Mutating a minibinder against 1,4-dihydroxy-2-naphthoyl-CoA hydrolase

The target is 1,4-dihydroxy-2-naphthoyl-CoA hydrolase from Coriobacteriia.

Target sequence: MTPVQLTEEEIANHSYTTPDGTIVPMLKGFSQELGIQFVSASSEGAEARMPITDKIRQPFGFVHGGATLALLETVGSQAAACTIDLSVERVFGIRMDVRHKKSGKEGWVHGVARLSHEKGPHQYWEVTAYDDEGDVMSEGIFETKRVTLAYLAEKEARRQAEKAAESAGE

Starting binder sequence: SSREELEQKLSNNFFFVQILKSQIKIREKRIKKNGGDDSEKDKKTIKELLELMQEALQIIEAIEEKLRQ

Here is the predicted structure of the unmutated complex.
């Protein structure tokens, strides 16, 4: 059995494209720089963890609340990606409403997302961050929205037409 | 470090497997609902996704073996 080999283009584009043209995202960029590691993901939820390193500390040495939010957005977005056909749709984070209750200083931050409910194209994820002791660090609701690739293509076409019109007026 | 690099690769491949499983499940449900009509594209895609998943699982196993050293 030959191992899967990523091309240089796939690495640079932060995704893998299947032979049928389905784009499967890779965990790269911001999430990779934070060291986020996935534990599980499905259409019902996801779990990931983030090591507490010096790059994510706030000035007094505790995990920066923004880094915790990045973990929660990452885990919620990946669960949402599991709910759609990636050949025709995407999901985007719309809103993060999270309360920080406790911070951490060493070890890991563990992020969990669980689908609460859906309304039309909108999905609402209960998101919670835990420390290594199992205590809640942060919790709240992350909202995602499903969007078709056709809609995104139409939106981009309108933007390009506007840009061309502005350049022609010079 | 090489250990940190291996751990990141392990996590990336595991994440990849989870997404592949979701894409397979979505298409399996679609085939079942449609009673087989217009299902040949989905069946072909499932086969390709399964092959890709098998390769990723072998990479995971190889990395896990290296980390046990």

All structures and binding outcomes here come from computation, not from measurement.

What happens when the starting binder takes Q23G, T45R, E48F and A56Y together? Computed binding goes down sharply, and no reliable pose emerges. In the starting design, Q23 hydrogen-bonds to the backbone of target I84 and L86, T45 hydrogen-bonds to target D20, and E48 rests on target P19, while A56 has no steady partner. Glycine cannot supply glutamine's side-chain bonds, but this round cannot single out a cause.

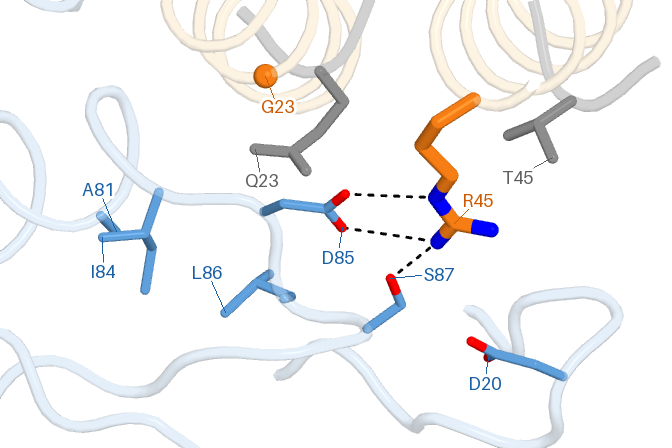
Q23G and T45R with target D20, I84 and L86, showing old side chains in gray, new ones in orange and target residues in blue. Throughout, dashed lines are the polar contacts of just the one model drawn; some don't hold up in repeat predictions, and the text doesn't count them.

How does Q18R, in the binder's first helix, compare with the starting design? It is predicted to weaken binding. Glutamine lies against target A41, whereas arginine also reaches target S40 and hydrogen-bonds to the backbone of target V39. Meanwhile, binder F14 loses its contact with that valine. The long, charged side chain may cost more in neighbouring packing than it gains.

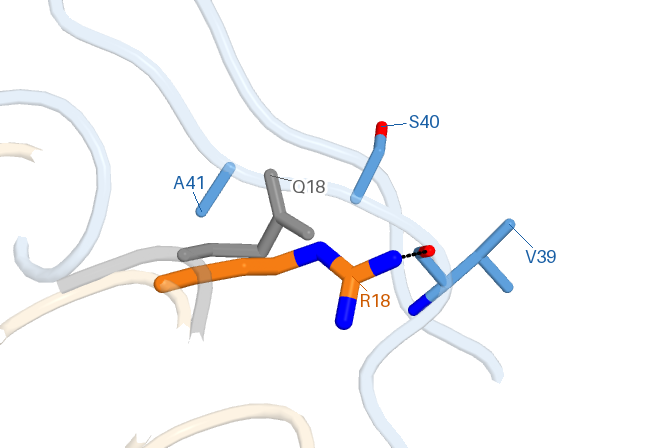
Q18R with target V39, S40 and A41.

What does the next position along make of I19L? Computed binding goes up, and this design becomes the running best. Isoleucine touches target V24, and leucine extends that contact to target A81 and L86. Binder Q18 also gains a hydrogen bond to the backbone of target A41, though binder F14 and F15 give up some packing. Leucine branches farther from the backbone than isoleucine, which probably suits both the helix and this hydrophobic patch.

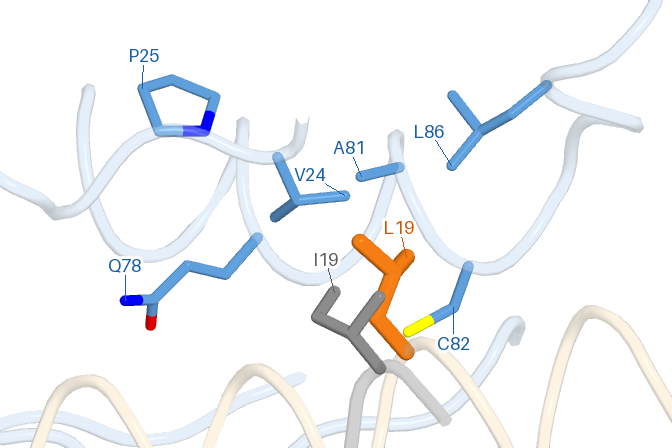
I19L with target V24, A81 and L86.

With L19 in place, what is the effect of E7H, S11E, I26L and E48F? The set is predicted to impair binding severely. The pose moves, and F48 spreads over target V4, T17, T18 and P19. However, E11 lacks serine's hydrogen bond to the backbone of target F38, L26 loses target D85, and H7 finds no partner. Binder Q8 and Q18 also lose bonds to the target's backbone. These losses may together outweigh the new aromatic packing.

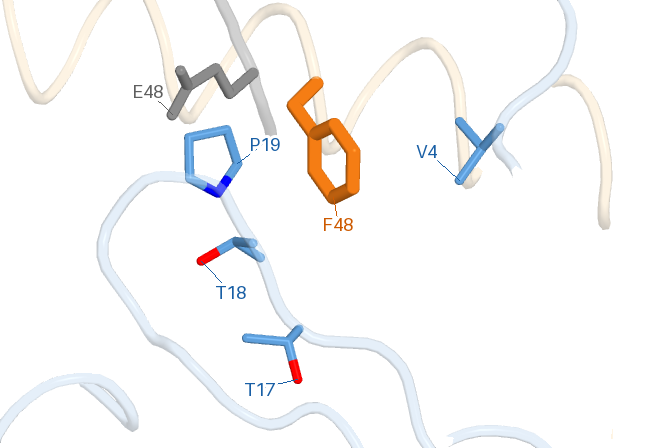
E48F with target V4, T17, T18 and P19.

How does the running best respond to Q18S? The mutation is predicted to strengthen binding and is carried forward. Serine keeps the contact with target F38 but gives up both the packing and the hydrogen bond at target A41, while binder K47 picks up target M1. The contacts alone do not explain the gain. Since arginine did worse than glutamine, one inference is that this position prefers a small side chain.

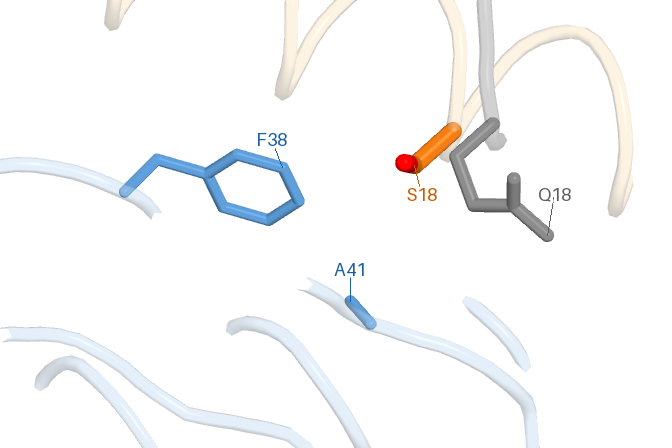
Q18S with target F38 and A41.

What follows from adding F16Y, S22R, K44R and E51D to the design with L19 and S18? Computed binding falls steeply, leaving no trustworthy pose. Beforehand, F16 sits against target L6 and V24, S22 touches target C82, E51 hydrogen-bonds to the backbone of target V4, and K44 grazes target M1. A hydroxyl among nonpolar groups or an arginine in serine's space could each be disruptive, but neither is tested alone.

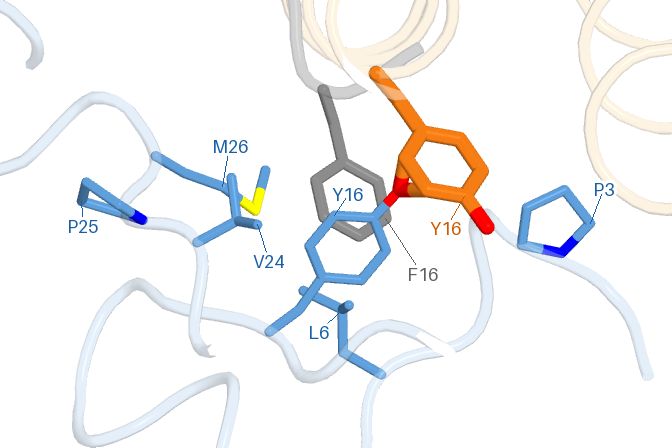
F16Y with target L6, Y16, V24 and M26.

What about L52M, in the binder's second helix? It is predicted to impair binding. Leucine bridges target V4, L6 and Y16, whereas methionine holds only the tyrosine. Both side chains are hydrophobic, so shape is the likely difference: the flexible, unbranched methionine seems to fill this space less well.

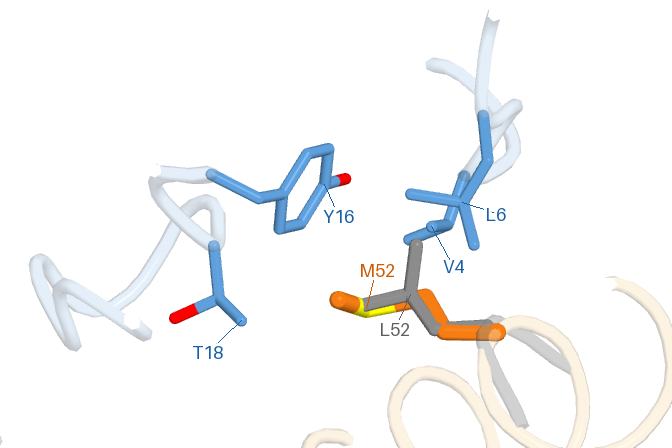
L52M with target V4, L6 and Y16.

How does T45V fare, with a methyl in place of a hydroxyl? Computed binding stays about level, and the running best stands. Threonine's hydrogen bond to target D20 disappears, and valine leans on target P19 instead. In the shifted pose, binder N13 and A56 reach target Y16, while other contacts are lost. The bond to D20 appears replaceable, perhaps because new packing offsets it.

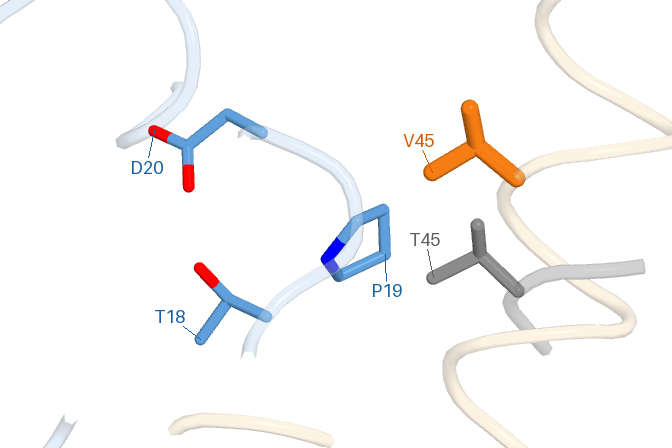
T45V with target P19 and D20.

What do F14H, F15S, I26V and E51M do as a group? They are predicted to weaken binding greatly. H14 loses phenylalanine's contact with target F38. S15 hydrogen-bonds to target Q78 and still touches F38, but no longer reaches target L27. V26 loses target I84, and M51 trades a bond to the backbone of target V4 for contact with target P3. Removing so much nonpolar surface from the first helix is a plausible cause, though no single mutation can be blamed.

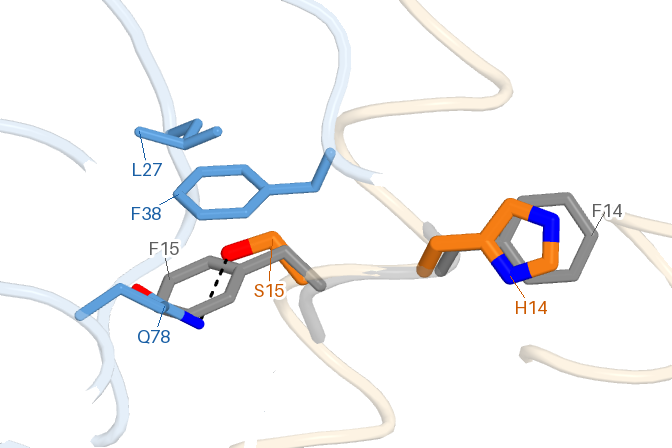
F15S and F14H with target L27, F38 and Q78.

What is the result of L19A? Computed binding drops heavily. In the running best, leucine nestles among target V24, P25, A81, C82 and L86, and alanine retains only P25. Alanine suits helices well, so the loss probably comes from leaving the hydrophobic patch uncovered. Taken with I19L, this suggests that both size and shape matter here.

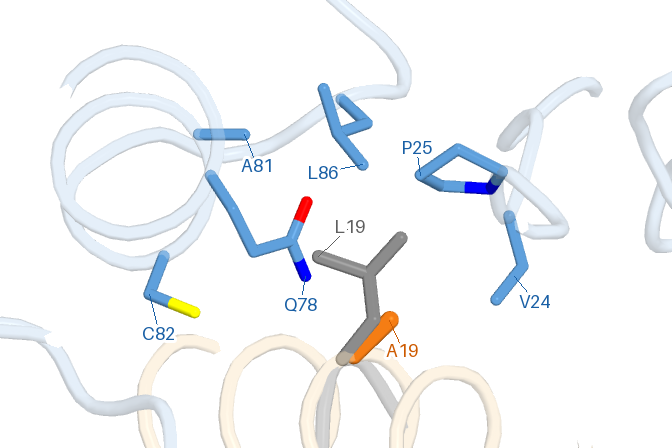
L19A with target V24, P25, A81, C82 and L86.

Binder L49 only brushes target T18, so what does L49K do? It is predicted to impair binding badly. Lysine finds no steady partner, the pose shifts, and binder K47, E48 and L52 lose their contacts with target M1, V4 and L6, respectively. The leucine's own contact is too slight to explain this. It may help hold the second helix in place, a job for which a charged side chain is poorly suited.

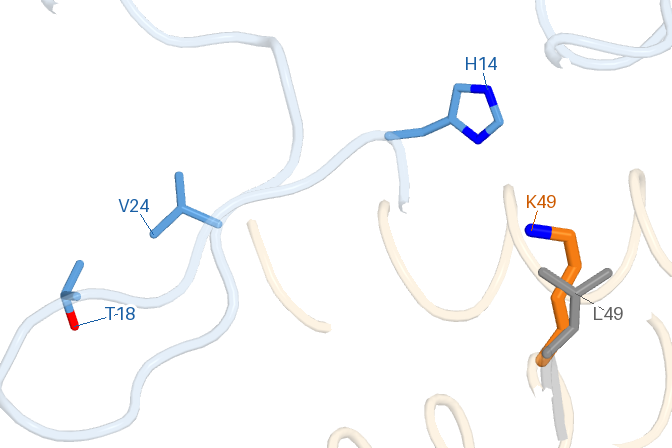
L49K with target H14, T18 and V24.

Does F16M change the picture? Predicted binding is essentially unchanged, and the mutation is not kept. Phenylalanine lies against target L6 and V24, while methionine turns to target Y16. As the pose adjusts, binder K9, N12 and N13 gain contacts and the second helix loses some near the target's N-terminus. An aromatic ring seems dispensable here when another sizeable nonpolar group replaces it.

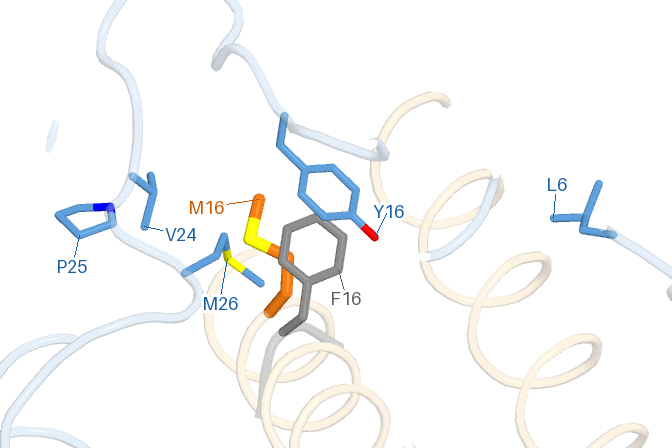
F16M with target L6, Y16 and V24.

What comes of shortening an acidic side chain with E55D? Computed binding holds roughly steady, so the running best remains. Glutamate touches target Q5 and L6 and hydrogen-bonds to the backbone of L6, whereas aspartate makes no lasting contact. Those interactions apparently add little, perhaps because water is an equally good partner for the charged group.

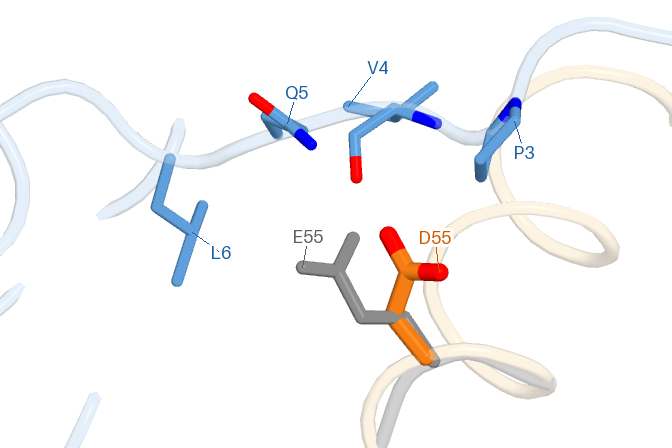
E55D with target Q5 and L6.

And if E55D comes with I26M, K44E and T45N? The combination is predicted to weaken binding markedly. M26 adds target T83 to isoleucine's contacts with target I84 and D85, but E44, N45 and D55 have no steady partners. Binder K47, E48 and L52 also lose contacts near the target's N-terminus. E55D was neutral alone, so the cause likely lies in the other mutations or in their combination.

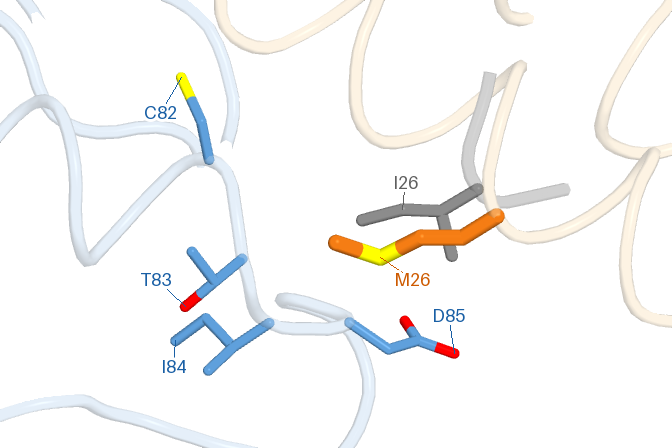
I26M with target T83, I84 and D85.

Where do E7R, E48V, E51D and L52M leave the design? Computed binding goes down. R7, like the glutamate before it, only skims target Q37. V48 keeps target P19 but loses target V4, D51 lacks the bond to that valine's backbone, and M52 again holds only target Y16. L52M was unfavourable alone and may account for the decline, leaving the other effects unresolved.

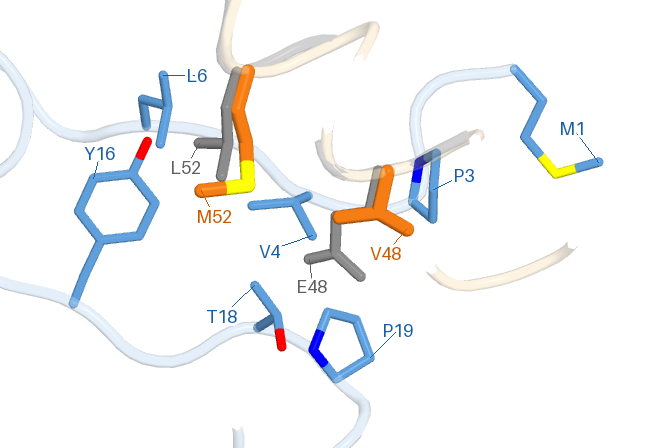
E48V and L52M with target V4, L6, Y16 and P19.

How do K9L, D38N, E55Q and A56T perform together? They are predicted to improve binding, and all four join L19 and S18 in the running best. The pose shifts, and L9 settles against target I11, A12, M26 and L27, where lysine had no steady contact. Q55 leaves target Q5 and L6 to hydrogen-bond with target H14 and touch target Y16. The tyrosine also gains packing from T56 and a hydrogen bond from binder N13. N38, in the binder's loop, makes no steady contact. Covering more nonpolar surface is a plausible reason for the gain, but the credit belongs to the set.

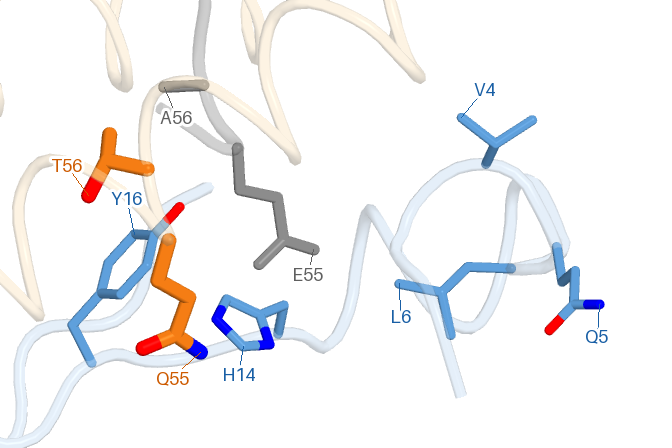
E55Q and A56T with target L6, H14 and Y16.

On this new background, what do F14A, R27Q, L52V and A62Q bring? They are predicted to impair binding. A14 and V52 still touch target F38 and Y16, respectively, but with smaller side chains. Q27 reduces a salt bridge with target D85 to a hydrogen bond, and binder T45 and E48 leave target P19. Q62 gains a bond to the backbone of target L6, which apparently does not make up for the rest.

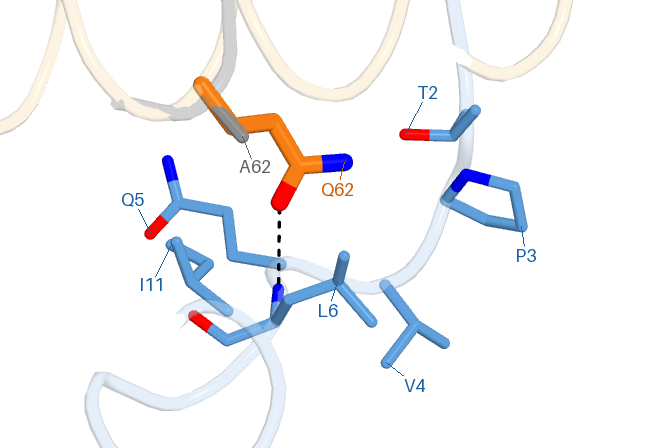
A62Q with target V4, L6 and I11.

What does K66L do, near the binder's C-terminus? Computed binding declines. Lysine hydrogen-bonds to the backbone of target L6 and lies along target T7, E8 and I11, whereas leucine has no steady contact. The pose moves, with binder L9 losing target I11 and binder N13 losing target Y16 and M26. Lysine's reach and amino group probably help secure this end of the helix.

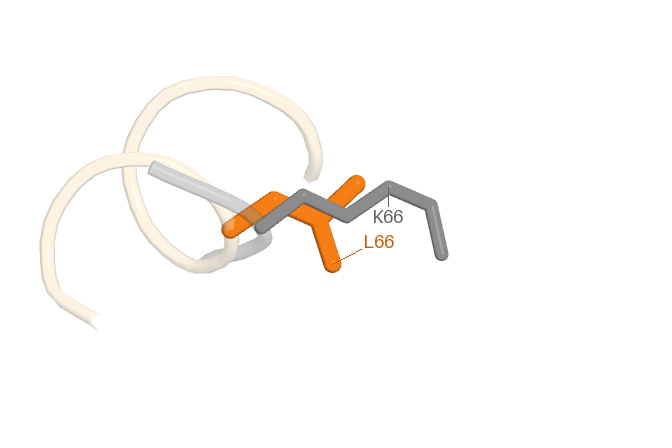
K66L, with the old binder laid onto the new pose and no target residue close enough to draw.

What is the effect of Q23V? It is predicted to weaken binding drastically, and no dependable pose is found. Glutamine lies against target L86 and hydrogen-bonds to the backbone of target I84 and L86, which valine's short, nonpolar side chain cannot do. The first round, which included Q23G, also lost its pose, consistent with this amide anchoring the binder to the target's loop.

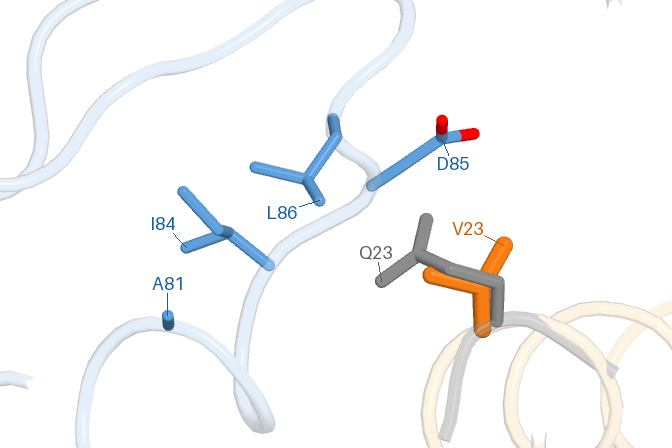
Q23V, laid onto the earlier design's pose, with target I84, D85 and L86.

The best design overall carries K9L, Q18S, I19L, D38N, E55Q and A56T. It is predicted to bind far better than the starting design, and its interface is modelled with confidence.

Final binder sequence: SSREELEQLLSNNFFFVSLLKSQIKIREKRIKKNGGDNSEKDKKTIKELLELMQQTLQIIEAIEEKLRQ

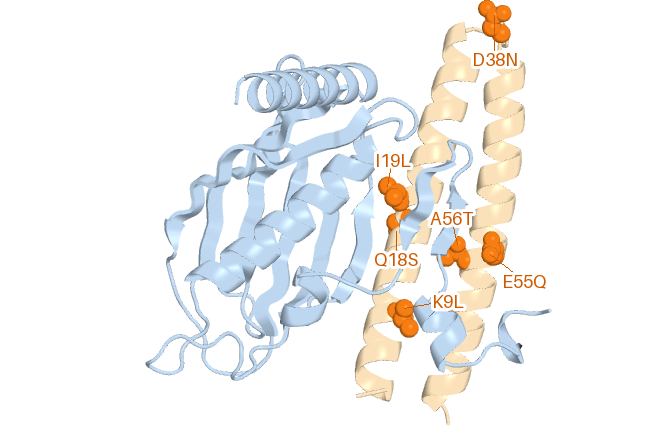
The final complex, with the target in pale blue, the binder in pale orange and the side chains that differ from the start as orange spheres.

What, then, does this target want from a binder? The predictions most clearly favor leucine at binder position 19, covering target A81, C82 and L86, and glutamine at 23, bonding to the backbone of the adjoining target loop. They also favor a small serine at 18, leucine at 49, leucine over methionine at 52, and lysine at 66 to reach the backbone of target L6.

Support is less direct for residues changed only in groups. These include binder F14 and F15 against target F38, I26 and R27 at target D85, L9 on the patch around target M26, and Q55 and T56 against target Y16. Binder positions 16, 45 and 55 each tolerated a conservative swap.

The predictions argue against shrinking binder L19, removing the amide of Q23, placing arginine at 18 or lysine at 49, and replacing K66 with leucine. A new contact is no guarantee of better computed binding, since several variants gained one while giving up packing or hydrogen bonds elsewhere.